# Side-chain changes in a minibinder against ribosomal protein bS6

A lone tryptophan sits on a strand of the target, the small ribosomal subunit protein bS6 from Chloroflexota, beside a stretch of sheet bearing leucines and isoleucines. A 63-residue minibinder was modelled against this surface. Every structure and binding outcome described here was a computer prediction, not a measurement.

Target sequence: MVSNYELIFIVHPSVSDEELAGEITKVSDLVAKLGGSTSEVTQWGRKKLAYPIKKSNEGNYVLAKIDLNPTKIGEFDSSLKMSNTVLRHLIVNPNN

Starting binder: MEIYFSGIESPEEEFKMFIQMMYPILIYRLDGNKEPSPYEEKYIKEKAKEYYKDYLKQKKERQ

Computed backbone of the complex, before any changes:
């Protein structure tokens, strides 16, 4: 069983726009490793942060749709927290 | 509703970051990157605050 999740994550601005595709692939591979799939990836671009994170006032926002078993979402959340390049992430299940 | 958010700053900073990150999700639901009208903007801000209240409830229950 999979649930549909919406993910937004913010990448440190030291990651170039060219390198950003690699970071998106890393997130997508993590989802796949957990048995899910990623779709509808939208790069929102660089935006000012509400407050500085890791000495940066901006970040590169990426939105994606994730299909993943609810029993795996906690592991996915934890893995994103361990990333050195993903500053913040937000995961929402819209079906409730 | 399930919400996972990596914000662990002060309550004020957590709120601000949550709203800022919830905003693109809500705009995307209105058909992509389209610039919202003033009325849509108000709705999105209020909806984002509702999500934040749900998040706080879930966070408390998880601890």
């Amino acid at each position: 069983m999979v649930s549909n999740y919406e993910l937004i994550f913010i990448v440190h601005p030291s990651v170039s726009d060219e390198e950003l595709a690699g970071e998106i692939t890393k997130v997508s591979d993590l989802v796949a490793k957990l048995g899910g799939s990623t779709s509808e990836v939208t790069q929102w671009g660089r935006k000012k942060l509400a407050y500085p994170i890791k000495k940066s006032n901006e970040g590169n926002y990426v939105l994606a749709k994730i299909d993943l078993n609810p029993t795996k979402i906690g592991e996915f959340d934890s893995s994103l927290k361990m990333s050195n390049t993903v500053l913040r992430h937000l995961i929402v299940n819209p079906n409730n | 509703m399930e919400i996972y958010f990596s914000g662990i700053e002060s309550p004020e900073e957590e709120f601000k970051m949550f709203i800022q990150m919830m905003y693109p999700i809500l705009i995307y639901r209105l058909d992509g990157n389209k610039e919202p009208s003033p009325y849509e903007e108000k709705y999105i801000k209020e909806k984002a605050k509702e999500y934040y209240k749900d998040y706080l409830k879930q966070k408390k229950e998880r601890q």

In the starting model, a short binder strand paired with the target's backbone at His89, Ile91 and Asn93, while the binder's first helix lay across the sheet from Tyr51 to Trp44. Each step altered the working design, the best so far, and was compared with it. Below, the residues changed are always the binder's, and the partners they touch are the target's.

## 1. Positions 5 and 18

The first step put serine in place of Phe5 on the strand and tyrosine in place of Phe18 on the helix. Both phenylalanines had rested on Leu90. Predicted binding was greatly reduced. Tyr18 still touched Leu90, but Ser5 left it and hydrogen-bonded to the His89 backbone. Less nonpolar cover for the leucine may explain the loss, though either change could be responsible.

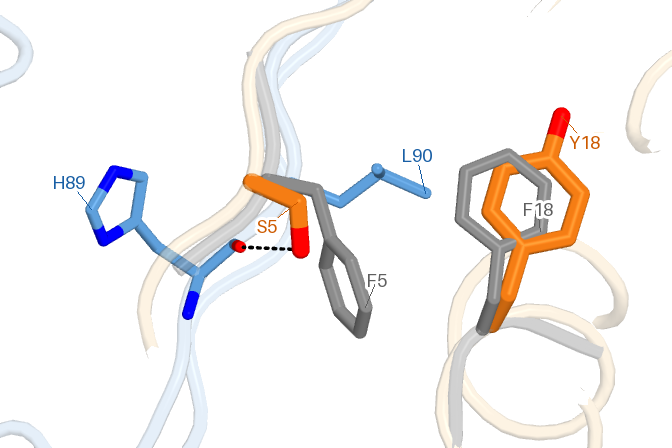
Serine in place of Phe5 and tyrosine in place of Phe18 near His89 and Leu90, with old side chains gray, new ones orange and target residues blue. Each close-up shows one of several predicted models, with close polar atoms joined by dashes; some don't hold up in repeat predictions, and the text doesn't count them.

## 2. Positions 17 and 18

Glutamine went in place of Met17, which lay against Leu49 and Tyr51, and leucine in place of Phe18, a partner of Leu90. Computed binding fell sharply. The model could not place the binder reliably, so no new contacts could explain the fall.

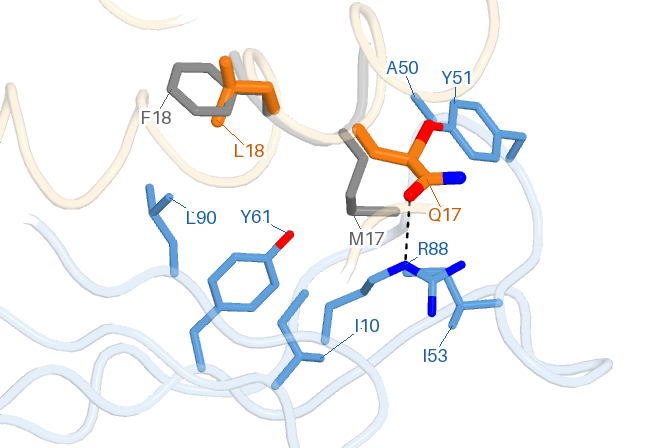
Glutamine in place of Met17 and leucine in place of Phe18, with the target's Tyr51, Arg88 and Leu90.

## 3. Positions 2 and 9

Two loop changes followed: methionine in place of Glu2, which bonded to Tyr5 and the Asn93 backbone, and isoleucine in place of Glu9, which touched Tyr51 and formed a salt bridge with Arg88. Predicted binding was reduced. Met2 kept the backbone bond and traded Tyr5 for Asn96, while Ile9 found no lasting partner. Losing the charge pair may have contributed.

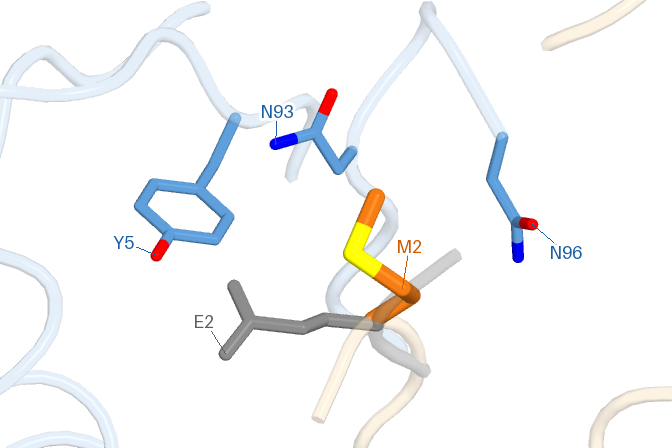
Methionine in place of Glu2, with the target's Tyr5, Asn93 and Asn96.

## 4. Positions 1 and 25

This step tried phenylalanine in place of Met1, which grazed Asn93 and Asn96, and leucine in place of Ile25, which sat on Glu6, Ile8 and Leu90. Computed binding went down. Phe1 leaned on Asn96, Leu25 exchanged Ile8 and Leu90 for Val92, and the binder's Met22 lost Val92. The helix may have fitted the sheet less snugly.

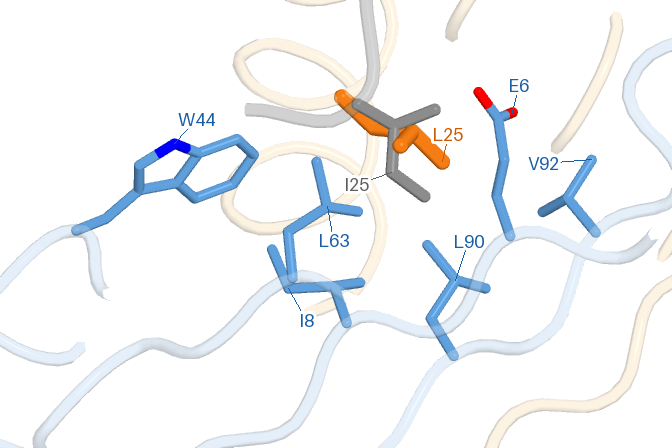
Leucine in place of Ile25, with the target's Glu6, Ile8, Leu90 and Val92.

## 5. Positions 5 and 21

Leucine in place of Phe5, a neighbour of Leu90, came with glycine in place of Met21, which reached Ile8, Ile10, Arg88, His89 and Leu90. The pair reduced predicted binding. Leu5 kept its partner, but Gly21 only brushed Ile8 and Leu90. Having no side chain, glycine probably left a hollow, and it also tends to destabilize helices.

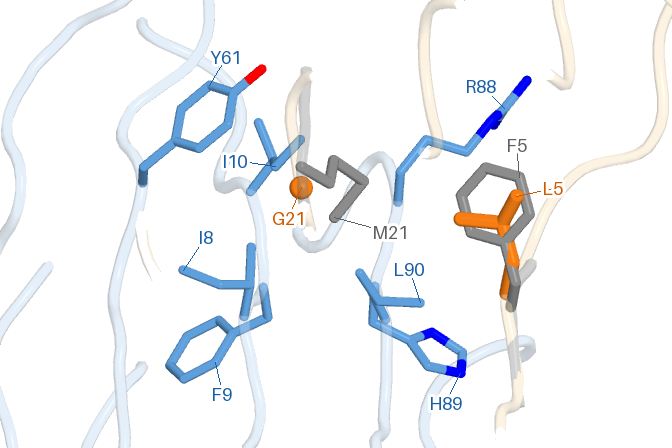
Glycine in place of Met21 and leucine in place of Phe5, with the target's Ile8, Ile10 and Leu90.

## 6. Positions 2 and 16

Tyrosine was set in place of Glu2, the partner of Tyr5 and Asn93, and arginine in place of Lys16, which hardly reached Ala50. Predicted binding was essentially unchanged. Tyr2 retained the Asn93 backbone bond and moved from Tyr5 to Asn96, while Arg16 bonded to the Ala50 backbone. The Tyr5 contact thus seemed expendable.

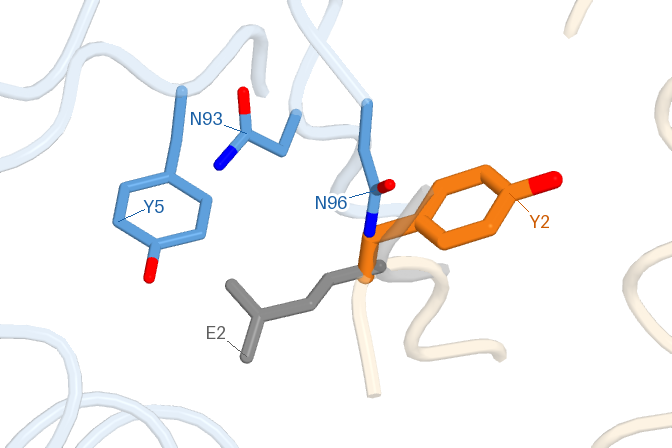
Tyrosine in place of Glu2, with the target's Tyr5, Asn93 and Asn96.

## 7. Positions 20 and 21

The changes were glutamate in place of Gln20, which hydrogen-bonded to Tyr61 and the Lys48 and Ala50 backbone, and leucine in place of Met21, over Ile8, Ile10 and Leu90. Computed binding held about level. Glu20 only touched Ala50, while Leu21 kept those nonpolar partners and exchanged Arg88 for Tyr61. Leucine apparently filled the space adequately.

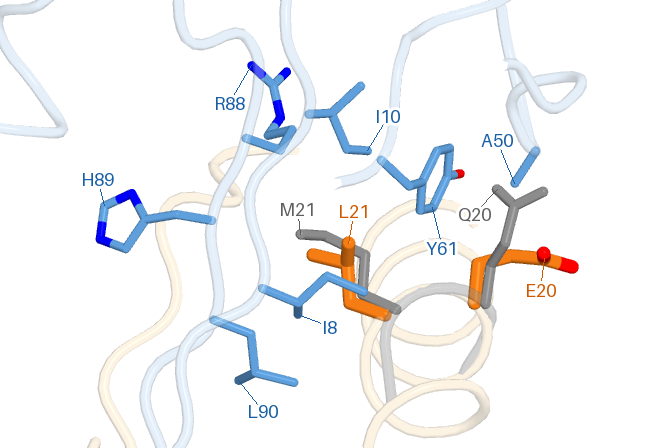
Leucine in place of Met21 and glutamate in place of Gln20, with the target's Ile8, Ile10, Ala50 and Tyr61.

## 8. Positions 3 and 33

Next came tyrosine in place of Ile3, which skimmed Leu90, Ile91 and Val92, and alanine in place of Asn33, a loop residue with no regular partner. Predicted binding hardly moved. Tyr3 settled on Val92 and Ala33 stayed free, suggesting that extra bulk at the strand's edge offered little.

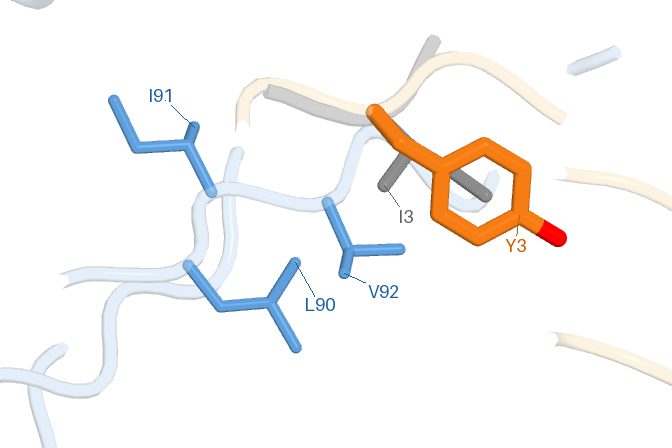
Tyrosine in place of Ile3, with the target's Leu90, Ile91 and Val92.

## 9. Positions 24 and 33

Isoleucine in place of Pro24, which met Ile8 and Trp44 from the helix, was combined with proline in place of the unengaged Asn33. Predicted binding improved, and this became the working design. Ile24 additionally reached Lys47, Tyr61 and Leu63, and the binder's Tyr28 switched its hydrogen bond from Glu40 to Thr42. Fuller packing beside the tryptophan and a helix relieved of proline are plausible reasons, although Pro33, without a steady contact, might have helped by stiffening its loop.

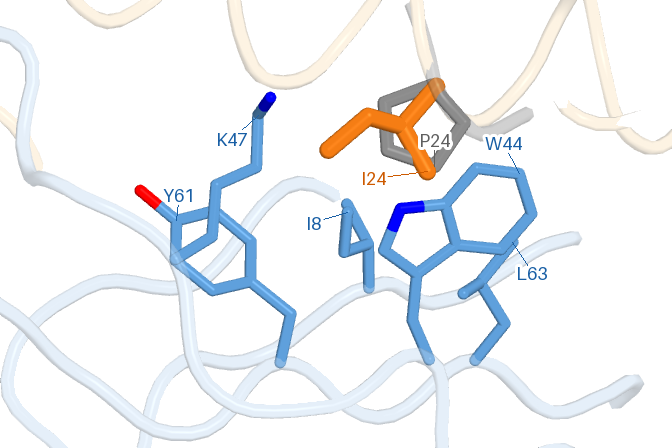
Isoleucine in place of Pro24, with the target's Ile8, Trp44, Lys47, Tyr61 and Leu63.

## 10. Positions 20 and 22

Asparagine went in place of Gln20, still bonded to Lys48, Ala50 and Tyr61, and lysine in place of Met22, which covered Leu90 and Val92. Computed binding dropped. Asn20 left Tyr61, bonding to the Ala50 and Tyr51 backbone, while Lys22 gave up Val92 and bonded to the Asn96 backbone. The new bonds perhaps failed to repay the lost packing.

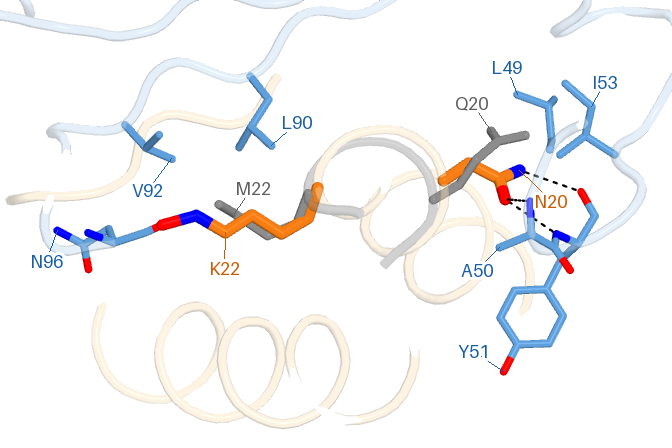
Asparagine in place of Gln20 and lysine in place of Met22, with the target's Ala50, Tyr51, Leu90 and Asn96.

## 11. Positions 3 and 24

Leucine was tried in place of both Ile3, now on Val92, and Ile24, set among Ile8, Trp44, Lys47, Tyr61 and Leu63. The result was reduced predicted binding. Leu3 kept Val92, but Leu24 missed Leu63 and the binder's Met22 lost Val92. Since the size was the same, branching probably mattered at one or both positions.

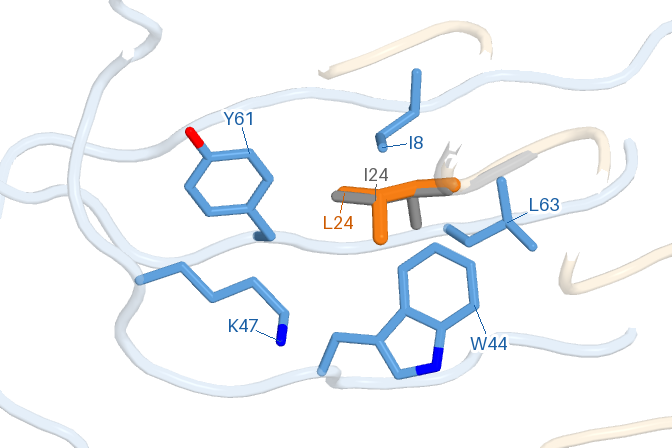
Leucine in place of Ile24, with the target's Trp44, Tyr61 and Leu63.

## 12. Positions 5 and 6

Histidine in place of Phe5, on Leu90, accompanied tryptophan in place of Ser6, which touched Arg88 and bonded to the His89 backbone. Computed binding went down. His5 kept Leu90 and bonded to the His89 backbone, while Trp6 spread to Lys81 and Leu87. Added contacts did not help, possibly because a polar ring suited Leu90 poorly or the serine's hydroxyl was missed.

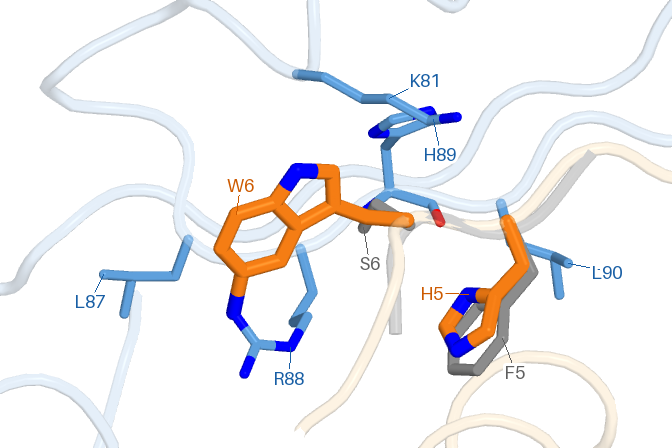
Tryptophan in place of Ser6 and histidine in place of Phe5, with the target's Lys81, Leu87, His89 and Leu90.

## 13. Positions 5 and 7

This step placed methionine in place of Phe5, against Leu90, and glutamate in place of Gly7, a loop residue just within reach of Arg88. Computed binding went up, and both changes were carried forward. Met5 stayed on Leu90, Glu7 grazed Lys81, and the binder's Ser6 gained a hydrogen bond to the His89 side chain. A flexible nonpolar chain or an acid near basic residues could have helped, but the contacts did not settle which.

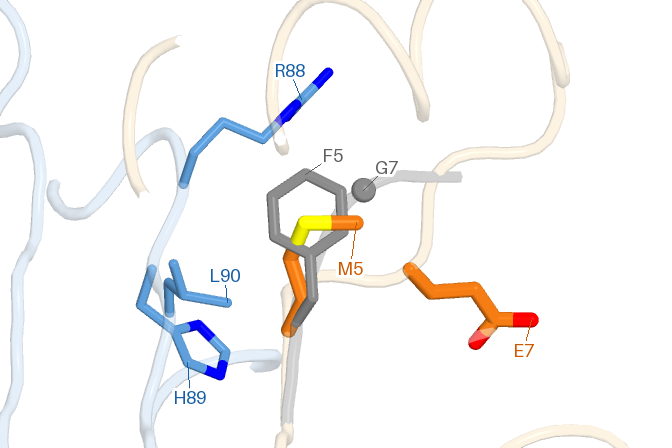
Methionine in place of Phe5 and glutamate in place of Gly7, with the target's Arg88, His89 and Leu90.

## 14. Positions 6 and 17

Asparagine went in place of Ser6, bonded to both backbone and side chain of His89, and threonine in place of Met17, now spanning Ile10, Tyr51 and Arg88. Predicted binding was reduced. Asn6 lost the bond to the histidine side chain, and Thr17 touched only Arg88, probably being too short to reach further.

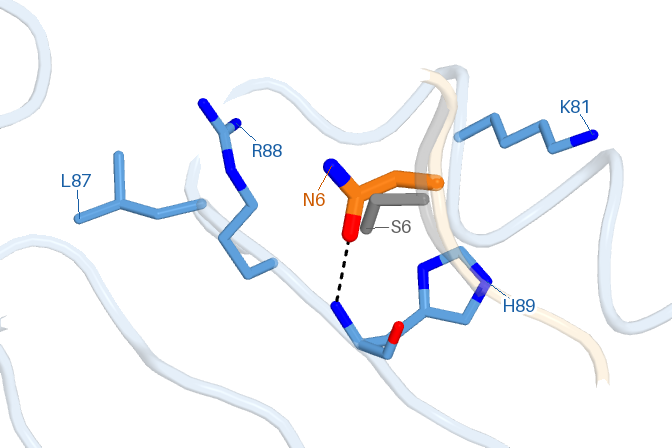
Asparagine in place of Ser6, with the target's Arg88 and His89.

## 15. Positions 1 and 20

Serine in place of Met1, which lay along Val92, Asn93 and Pro94, was paired with aspartate in place of Gln20, the partner of Lys48, Ala50 and Tyr61. The pair improved predicted binding and entered the working design. Ser1 bonded to the Asn96 backbone, while Asp20 kept the Tyr61 hydrogen bond and formed a salt bridge with Lys47. Neither glutamate nor asparagine had made that bridge, so charge and length may both have mattered, though Ser1 could share the credit.

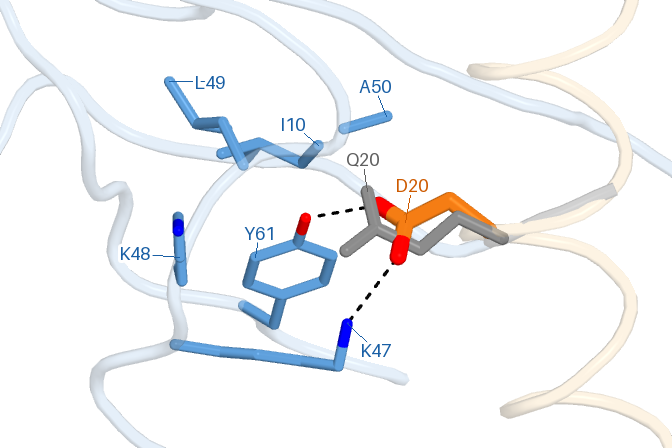
Aspartate in place of Gln20, with the target's Lys47, Ala50 and Tyr61.

## 16. Positions 2 and 13

The changes were threonine in place of Glu2, bonded to Tyr5 and Asn93, and aspartate in place of Glu13, which rested on Tyr51 and bonded to it through the backbone. Little changed in computed binding. Thr2 kept only the Asn93 backbone bond, and Asp13 only the packing on Tyr51, so the lost interactions seemed minor.

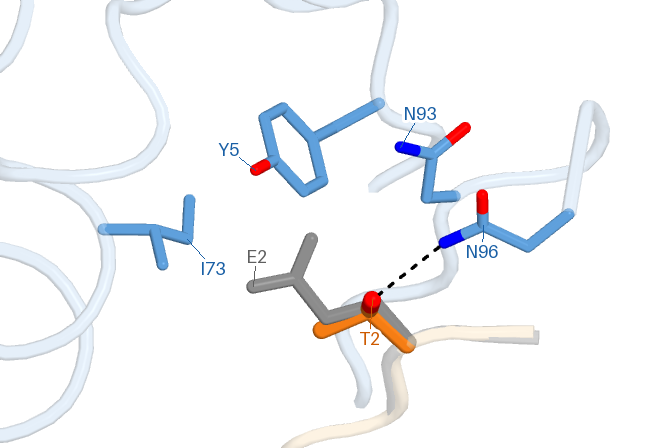
Threonine in place of Glu2, with the target's Tyr5 and Asn93.

## 17. Positions 8 and 28

Alanine was put in place of both Ile8, which touched Arg88, and Tyr28, which bonded to Thr42 and lay on Leu63. Predicted binding stayed about the same. Ala8 had no steady partner, and Ala28 merely brushed Trp44 and Leu63. Both original side chains apparently contributed less than their contacts implied.

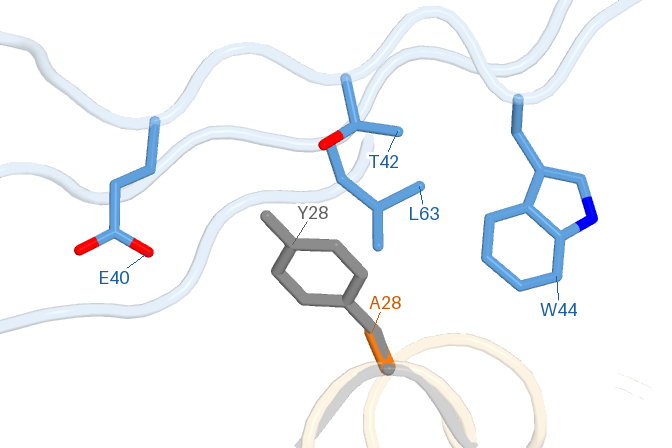
Alanine in place of Tyr28, with the target's Thr42, Trp44 and Leu63.

## 18. Positions 1 and 18

Asparagine in place of Ser1, bonded to the Asn96 backbone, came with tyrosine in place of Phe18, on Leu90. Computed binding declined. Asn1 lost the bonds and only grazed Asn93 and Asn96, while Tyr18 kept Leu90. Either the freed terminus or a hydroxyl in nonpolar surroundings could have been the cost.

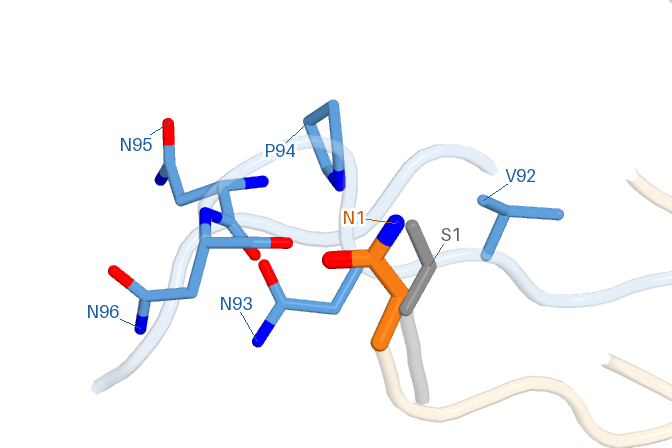
Asparagine in place of Ser1, with the target's Asn93 and Asn96.

## 19. Positions 25 and 34

Leucine went in place of Ile25, over Glu6, Ile8 and Leu90, and tyrosine in place of Lys34, which touched Trp44 and bonded to its backbone. Predicted binding was effectively unchanged. Tyr34 made no lasting contact, but Leu25 held Ile8 and Leu90, unlike in step 4. Leucine therefore seemed tolerable here, and the earlier loss may have reflected Phe1 or the different background.

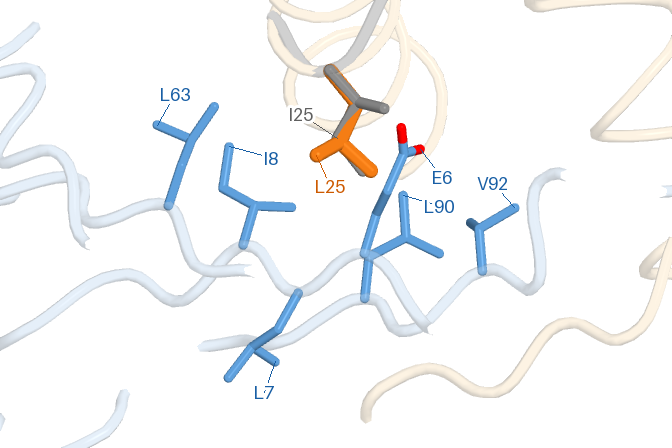
Leucine in place of Ile25, with the target's Glu6, Ile8 and Leu90.

## What the predictions favor

The best design came from step 15, carrying Ser1, Met5, Glu7, Asp20, Ile24 and Pro33. Its predicted binding was greatly improved over the start, and its interface was modelled with confidence.

Final binder: SEIYMSEIESPEEEFKMFIDMMYIILIYRLDGPKEPSPYEEKYIKEKAKEYYKDYLKQKKERQ

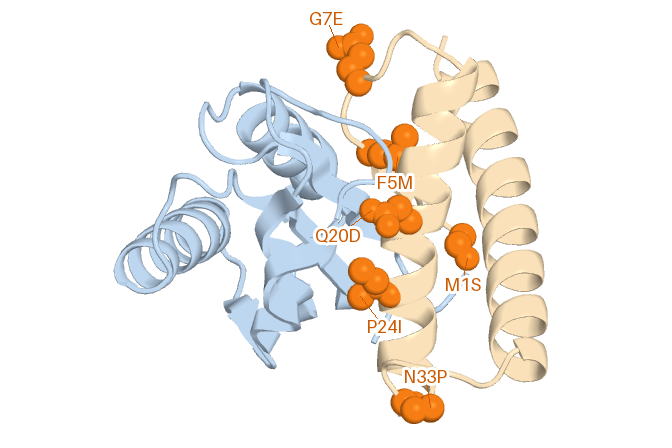
The final complex, with the target pale blue, the binder pale orange and side chains that differ from the start as orange spheres.

Because changes came in pairs, individual preferences remained inferences. The predictions favored a binder strand paired with the target's backbone from His89 to Asn93, with Tyr4 against the target's Ile73, Asp77 and Ile91. They favored nonpolar cover for the target's Ile8, Ile10, Leu90 and Val92, supplied by Met5, Phe18, Met21, Met22 and Ile25. Isoleucine at binder position 24 suited the surface beside Trp44, and methionine at 17 reached Tyr51 and Arg88.

Around this core, the favored residues were short and polar: Ser1 for the target's Asn96, Ser6 for His89, and Asp20 for Lys47 and Tyr61. Binder positions 2, 8, 13, 16, 28 and 34 tolerated some variation. The predictions argued for avoiding polar side chains at 5, 17 and 22, glycine at 21, larger replacements for either serine, and any loss of Phe18, each of which appeared only in designs with reduced computed binding.